# Mutating a nanobody against a Streptomyces phosphopantetheine-binding protein

A serine at the start of a helix, the kind that bears the phosphopantetheine arm in carrier proteins, marks this site. Hydrophobic side chains and several acidic residues lie nearby. The target is a phosphopantetheine-binding protein from Streptomyces lincolnensis, possibly just one domain of it, and the binder is a nanobody.

Target sequence: MDREFVEVVSSHLPFLNGRTLTASSSLRELGLDSMRSIDLLFALEDTFGASLPDEDLNDATFATAGSLWQALNAARTAAGAAGTAETAGSGT

Starting nanobody: QVQLVESGGGLVRTGGSLRLSCAASGSGVLILLTKWYRQAPGLQREWIATIGIFPEDNYASSVEGRFTGSRENEETVYLYLNNLEPEDTAVYYCEVITRRSGETYWGQGTQVTVSS

The predicted pose of the binder on its target:
Amino acid sequence: MDREFVEVVSSHLPFLNGRTLTASSSLRELGLDSMRSIDLLFALEDTFGASLPDEDLNDATFATAGSLWQALNAARTAAGAAGTAETAGSGT
Amino acid sequence: QVQLVESGGGLVRTGGSLRLSCAASGSGVLILLTKWYRQAPGLQREWIATIGIFPEDNYASSVEGRFTGSRENEETVYLYLNNLEPEDTAVYYCEVITRRSGETYWGQGTQVTVSS
């Protein structure tokens, strides 16, 4: 998993307690509730310049750090192909 | 632009039931989270339920076991009010967070009146 991804996700997990986030880490068990999930979603999308498809906004995607990274990375790859010229500032 | 409409309020007797609806309309609106509140005359607005697309629903202790939320589809959430008591009389509001902006939106409220 990308280092920046791990940093952002870890900052939203109140029960991580300094432990290392792994791909199999359960986000709910580490304190990710509905509101934190929304905050994390928007933080990741802002950080990586990507947007998860609506069909990926579900419980399975947010179950583990690995599943969330895979969805984000796929969306990031698609956004990179489509939006290479739109990196100048907050044009959202 | 997002438009939010609450509906389903009305007058019922003690022990009755109502289904409130919170519907967002606009192009491609996906509700990520719905919070239900109520406000009785002269009182502060009180949080009563949170219904999301993620796996947990939460309820205030004053309504737990009597009120149940469900997500009907991407644009509509219901709140089922059962075993209503006169103390449940209030204007009920939904507040949604949508996919589009992450900003919150409020409806106009729907009046629930419970008679003895």
């Amino acid at each position: 998993m990308d280092r920046e991804f791990v940093e952002v996700v870890s900052s939203h997990l109140p029960f991580l307690n300094g432990r290392t986030l792994t791909a199999s880490s359960s986000l709910r068990e580490l304190g990710l509730d509905s509101m934190r999930s929304i905050d994390l979603l928007f933080a990741l999308e802002d950080t990586f310049g990507a947007s998860l498809p609506d069909e990926d906004l579900n419980d399975a995607t947010f179950a583990t750090a690995g599943s969330l990274w895979q969805a984000l990375n796929a969306a990031r790859t698609a956004a990179g192909a489509a939006g290479t010229a739109e990196t100048a500032g907050s044009g959202t | 632009q997002v438009q939010l409409v609450e509906s389903g309020g009305g007058l019922v007797r003690t022990g009755g039931s109502l289904r409130l609806s919170c519907a967002a309309s606009g192009s491609g609106v996906l509700i990520l989270l719905t919070k239900w509140y109520r406000q009785a005359p002269g009182l502060q607005r009180e949080w009563i339920a949170t219904i999301g697309i993620f796996p947990e629903d939460n309820y205030a202790s004053s309504v737990e076991g009597r009120f149940t939320g469900s997500r009907e589809n991407e644009e509509t959430v219901y709140l089922y009010l059962n075993n209503l008591e006169p103390e449940d009389t209030a204007v009920y509001y939904c507040e949604v967070i949508t996919r589009r902006s992450g900003e919150t939106y409020w409806g106009q409220g729907t009046q629930v009146t419970v008679s003895s």

All structures and outcomes here are computed, with no binding measurements behind them. Numbering runs sequentially along each chain, without an antibody scheme.

Initially, the nanobody's CDR1 loop touches target Ile38, Phe42 and Asp54. CDR2 meets target Arg28, Ser37, Leu57, Asp59 and Phe62, while CDR3 reaches from target Met35 to Glu45 and Asp54. Each candidate mutates the template, meaning the best design so far, and is compared with it.

## p.Pro55Phe + p.Arg99Lys

This candidate ranks better and becomes the template. In CDR2, Phe55 keeps proline's contacts with target Arg28 and Asp59, adds target Leu32 and Asp33, and forms a backbone hydrogen bond to Asp59. In CDR3, Lys99 retains the salt bridge to target Glu45 but loses the one to Asp54. The broader aromatic contact plausibly drives the gain, though neither mutation is tested alone.

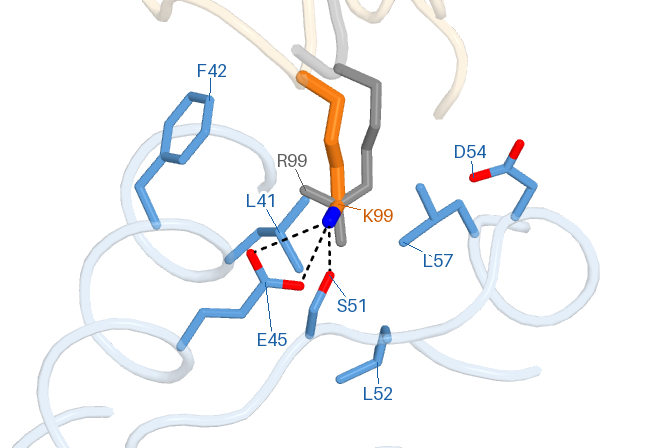
Position 99 in p.Arg99Lys near target Glu45, Ser51 and Asp54, with the old side chain gray, the new one orange and target residues blue. Here and below, any dashes link polar atoms that lie close in one sampled model; only those that persist from model to model count as bonds in the text.

## p.Ile53Phe + p.Phe54Trp

The pair is predicted to be strongly deleterious. In CDR2, Phe53 touches target Leu57 just as isoleucine does. Trp54 gains a hydrogen bond to target Ser37 but loses the backbone bond to Ser34, and nanobody Phe55 slips off target Asp59. Two enlarged neighbors may crowd the loop.

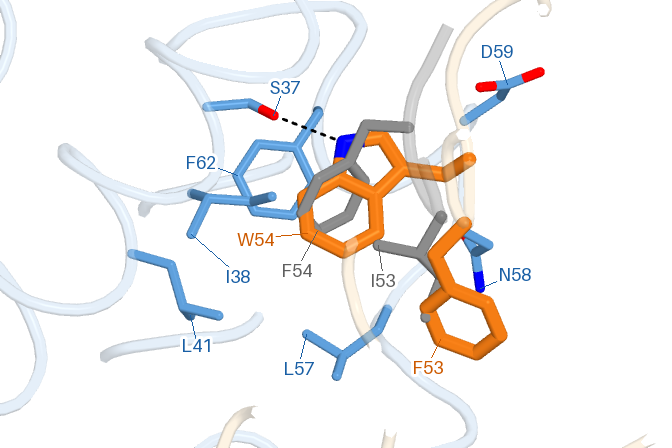
The p.Ile53Phe + p.Phe54Trp side chains beside target Ser37, Leu57 and Phe62.

## p.Leu30Tyr + p.Gly102Arg

These mutations are computed to be favorable, and both enter the template. Tyr30 in CDR1 extends leucine's contact with target Asp54 to Leu57. In CDR3, where glycine only grazes target Phe42, Arg102 lies against the ring and forms salt bridges with target Glu45 and Asp46. Nanobody Lys99 gives up Glu45, but the added coverage appears to outweigh that.

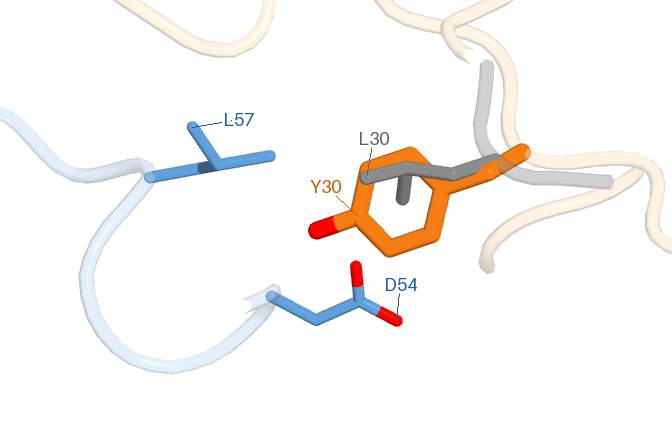
A view of p.Leu30Tyr with target Asp54 and Leu57.

## p.Tyr30Glu + p.Ile97Met

This candidate ranks far worse. Glu30 loses target Leu57 and places a negative charge beside target Asp54, where repulsion is likely. In CDR3, Met97 keeps isoleucine's contact with target Phe42 but leaves Met35.

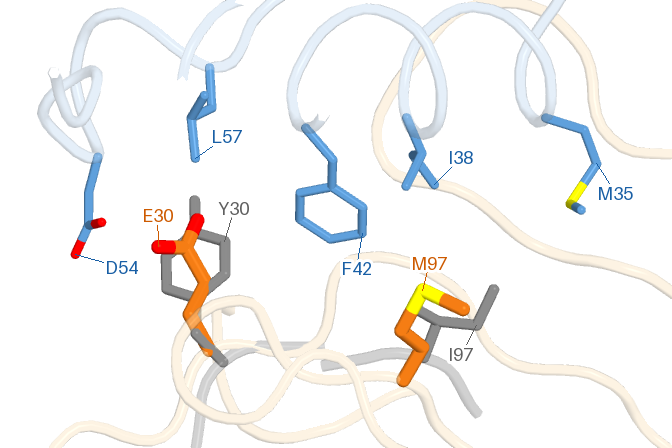
The p.Tyr30Glu + p.Ile97Met positions with target Met35, Phe42 and Asp54.

## p.Ile97Ser + p.Thr98Asp

The prediction here is harmful. Ser97 abandons target Met35 and Phe42, and Asp98 loses threonine's faint touch on Phe42. Short polar side chains seem poorly suited to this greasy patch.

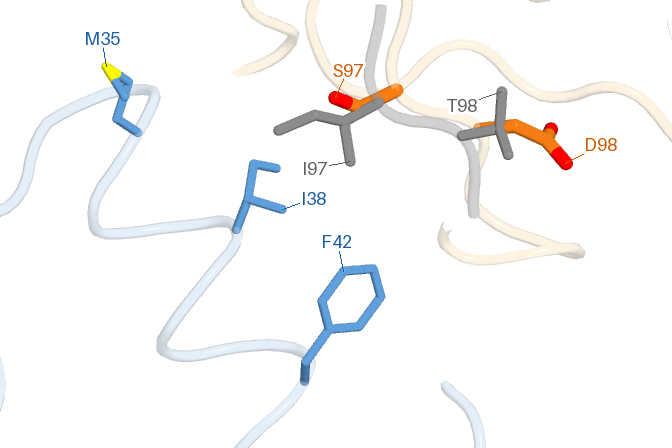
Target Met35, Ile38 and Phe42 beside p.Ile97Ser + p.Thr98Asp.

## p.Phe54Gln + p.Arg102Leu

Together these are predicted to be severely damaging. The template's Phe54 ring touches target Ser37, Ile38, Leu57, Asn58 and Phe62, and Arg102 supplies salt bridges. The mutant has no reliably modelled placement, so contacts cannot show which replacement matters.

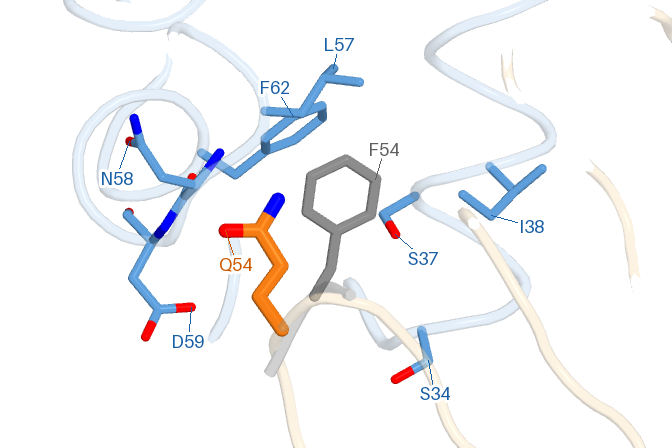
The p.Phe54Gln site among target Ile38, Leu57 and Phe62.

## p.Leu33Glu + p.Arg102Glu

The two glutamates are computed to be unfavorable. In CDR1, Leu33 touches target Ser34, Met35 and Ile38, whereas Glu33 keeps only Ile38. Glu102 stays on target Phe42, but its charge now matches that of nearby target Asp46. Lost packing and repulsion probably both contribute.

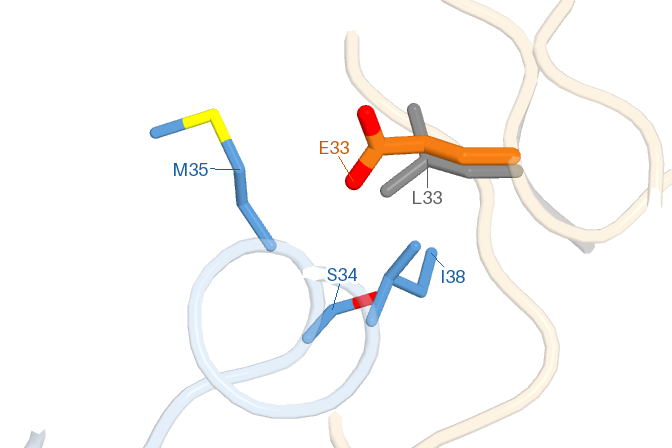
A close-up of p.Leu33Glu with target Ser34, Met35 and Ile38.

## p.Tyr30Lys + p.Ile97Tyr

This combination ranks worse. Lys30 touches target Asp54 without forming a salt bridge and loses Leu57. Tyr97 keeps target Met35 but, despite its size, misses Phe42. Each position gives up a hydrophobic partner, which may explain the decline.

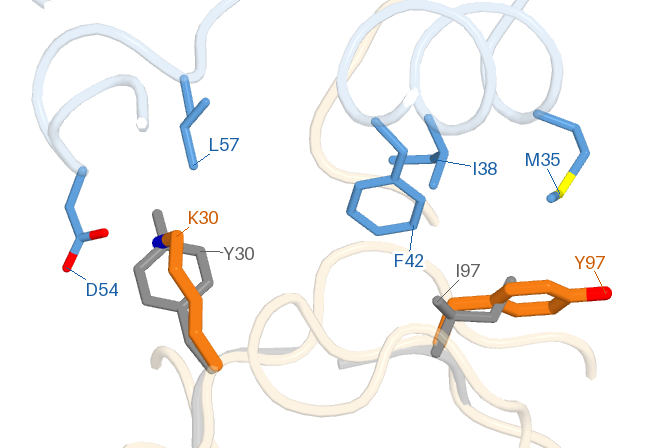
The p.Tyr30Lys + p.Ile97Tyr side chains near target Met35, Phe42 and Asp54.

## p.Phe54Met + p.Phe55His

Replacing both phenylalanines is predicted to be deleterious. Met54 loses target Ile38 and Leu57. His55, smaller and more polar, merely brushes target Asp59, surrendering the broad contact that includes target Arg28 and Phe62.

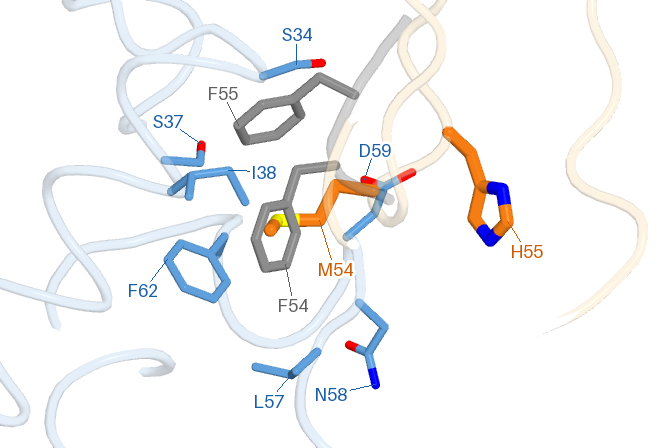
Target Ser37, Asp59 and Phe62 around p.Phe54Met + p.Phe55His.

## p.Tyr30Arg + p.Phe55Tyr

The candidate ranks worse. Arg30 forms a salt bridge with target Asp54, but nanobody Lys99 loses its own, and position 30 leaves target Leu57. Tyr55 hydrogen-bonds to the target Phe62 backbone while losing packing against Phe62 and Asp59. The new polar bonds apparently do not repay these losses.

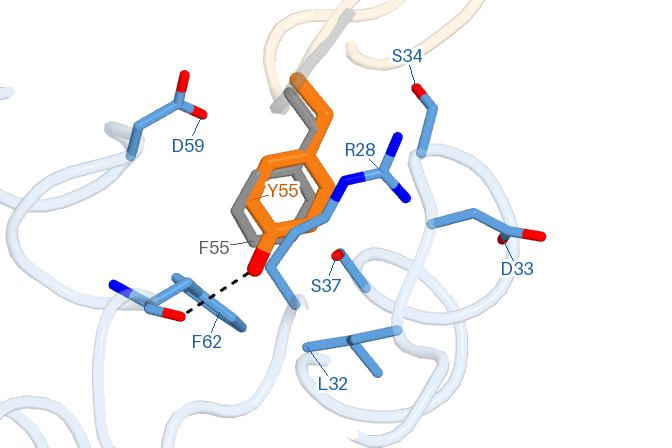
A view of p.Phe55Tyr with target Arg28, Asp59 and Phe62.

## p.Lys99Gln + p.Arg102Pro

Removing both CDR3 charges is computed to be unfavorable. Gln99 loses lysine's bonds to target Asp54 and the Leu52 backbone, along with its Leu57 contact. Pro102 retains only target Phe42. Neither position now pairs with the target's acidic residues, a likely cost.

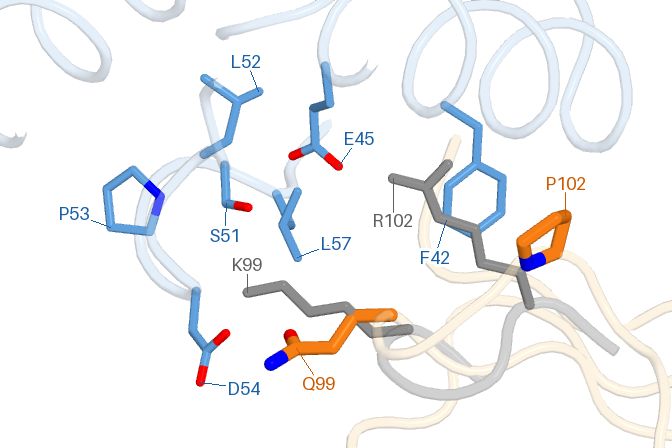
The p.Lys99Gln + p.Arg102Pro positions near target Phe42, Glu45 and Asp54.

## p.Leu32Ile + p.Phe55Leu

These swaps are predicted to be harmful. In CDR1, Ile32 preserves leucine's contacts with target Ile38 and Phe42. Leu55 keeps the backbone bond to target Asp59 but no longer reaches Arg28 or Phe62, making the missing ring the likelier cause.

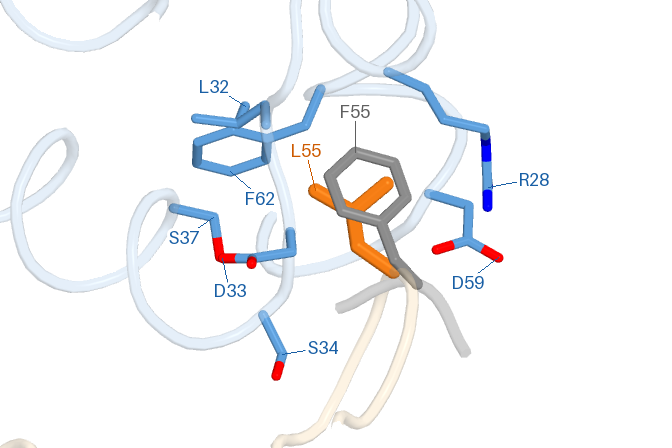
Target Arg28, Leu32 and Asp33 beside p.Phe55Leu.

## p.Lys35Arg + p.Phe54Gly

This candidate ranks much worse. Position 35 in CDR1 only skims target Met35 with either side chain. Gly54 makes a backbone bond to target Asp59 but loses all the ring's packing, and may also make the loop too flexible.

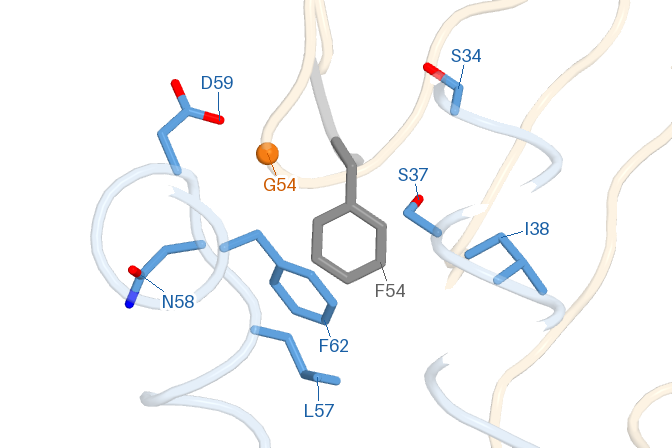
The p.Phe54Gly site facing target Ser37, Asp59 and Phe62.

## p.Tyr30Gln + p.Phe54Ala

The pair is predicted to be neutral, so the template stays. Gln30 preserves both tyrosine contacts, target Asp54 and Leu57. Ala54 touches only target Asp59 and Phe62, but nanobody Ile53 gains target Ile38 and Phe62, and nanobody Leu32 gains target Leu41. This repacking may compensate for the absent ring.

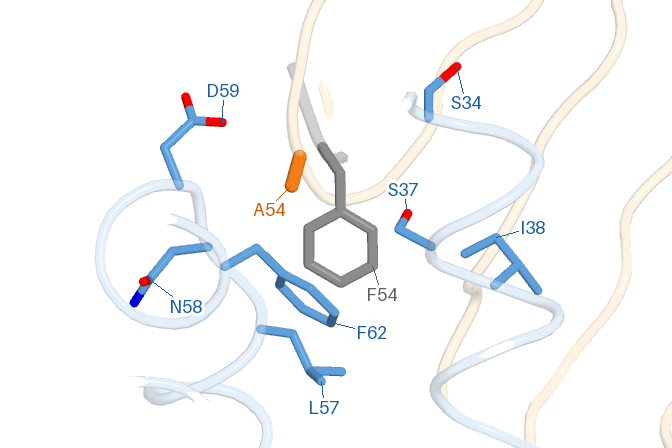
A close-up of p.Phe54Ala with target Ile38, Asp59 and Phe62.

## p.Tyr30Leu + p.Leu33Phe

An unfavorable result is computed for these CDR1 mutations. Leu30 falls short of target Leu57. Phe33 keeps target Met35 and Ile38 but loses Ser34, and nanobody Ile97 leaves Met35, perhaps displaced by the ring.

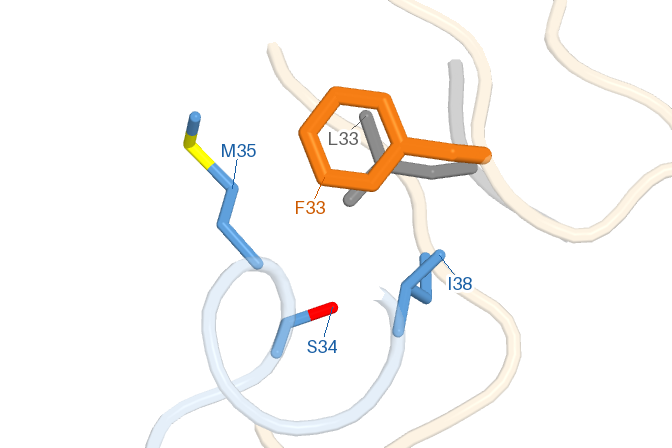
Target Ser34, Met35 and Ile38 around p.Leu33Phe.

## p.Leu33Phe + p.Phe54Gln

This candidate is predicted to be highly damaging. Phe33 keeps leucine's partners, although nanobody Ile97 again loses target Met35. Gln54 hydrogen-bonds to target Ser37 but leaves Ile38, Leu57 and Asn58. Both candidates with Gln54 fare very poorly, suggesting that an amide suits this hydrophobic spot badly.

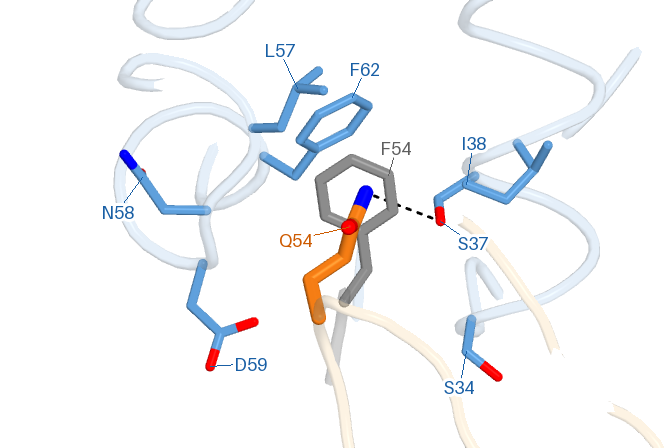
A view of p.Phe54Gln with target Ser37, Asp59 and Phe62.

## p.Lys99Arg + p.Arg102Leu

These mutations are predicted to be beneficial and are carried into the template. Arg99 trades the target Asp54 salt bridge for Glu45 and adds a hydrogen bond to target Ser51, keeping the Leu52 backbone and Leu57. Leu102 drops its salt bridges but still covers target Phe42. With Arg99 serving Glu45, a hydrophobic side chain may suffice at 102. The earlier setback with Leu102 thus points more toward its partner, Gln54.

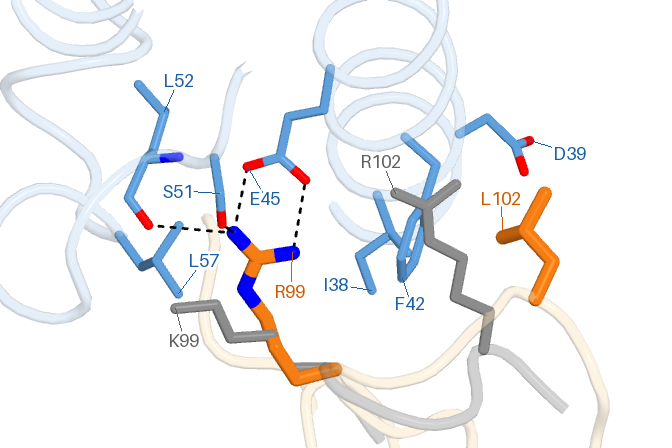
The p.Lys99Arg + p.Arg102Leu side chains with target Phe42, Glu45 and Ser51.

## p.Phe54Thr + p.Ile97Met

The candidate ranks worse. Thr54 hydrogen-bonds to target Ser37 but loses Ile38 and Leu57, and nanobody Phe55 leaves target Asp59. Met97 adds target Ile38 to its Met35 contact, apparently too little to compensate.

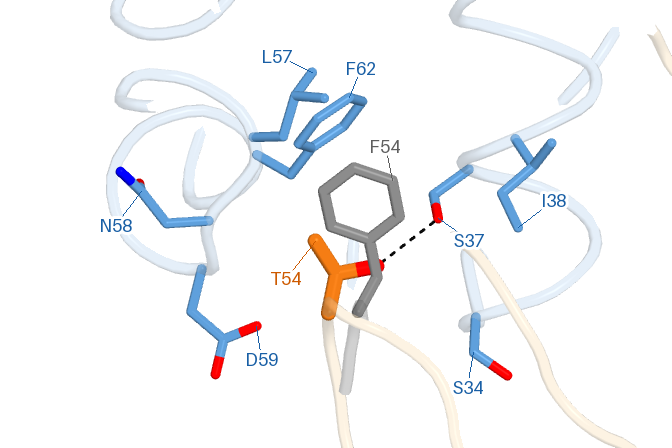
Target Ser37, Asn58 and Phe62 beside p.Phe54Thr.

## p.Ile53Tyr + p.Leu102Phe

This pair is computed to be very unfavorable. Tyr53 still touches only target Leu57, while Phe102 spreads from target Phe42 onto Met35 and Ile38. Nanobody Leu33 loses target Met35, and Phe54 loses its bond to target Ser34. Crowding is plausible, though the contacts do not clearly explain so large a drop.

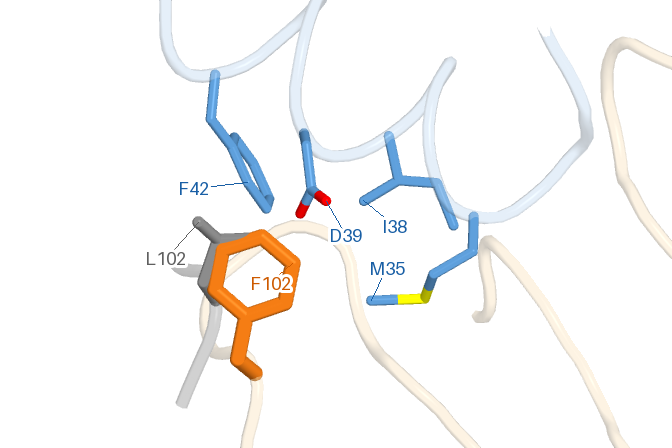
A close-up of p.Leu102Phe with target Met35, Ile38 and Phe42.

## The resulting nanobody

The best design carries p.Leu30Tyr + p.Pro55Phe + p.Gly102Leu, with position 99 back at arginine. It ranks far better than the start, and its interface is predicted with confidence.

Final sequence: QVQLVESGGGLVRTGGSLRLSCAASGSGVYILLTKWYRQAPGLQREWIATIGIFFEDNYASSVEGRFTGSRENEETVYLYLNNLEPEDTAVYYCEVITRRSLETYWGQGTQVTVSS

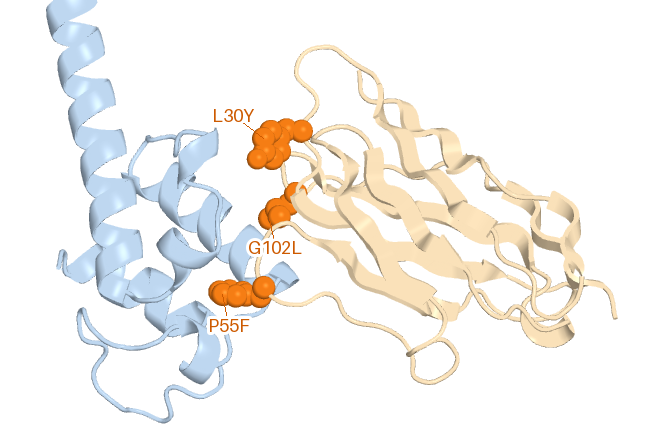
The whole final complex, with the target pale blue, the nanobody pale orange and side chains that differ from the start as orange spheres.

## What the predictions favor

Because mutations come in pairs, single-position preferences are inferences. The predictions favor covering target Met35, Ile38 and Phe42 with aliphatic side chains: nanobody Leu32, Leu33, Ile97 and Leu102. Position 30 does best when it spans target Asp54 and Leu57, as tyrosine does. Nanobody Arg99 supplies a positive charge for target Glu45 and hydrogen bonds to target Ser51 and the Leu52 backbone.

In CDR2, they favor Ile53 on target Leu57, Phe54 among target Ile38, Leu57 and Phe62, and Phe55 reaching target Arg28, which also forms a salt bridge with nanobody Glu56. Alanine at 54 is tolerated in one repacked candidate.

They disfavor acidic residues near target Asp46 or Asp54, aromatic rings at nanobody positions 33 and 53, polar residues or glycine at 54, and exchanging hydrophobic coverage for an isolated polar bond.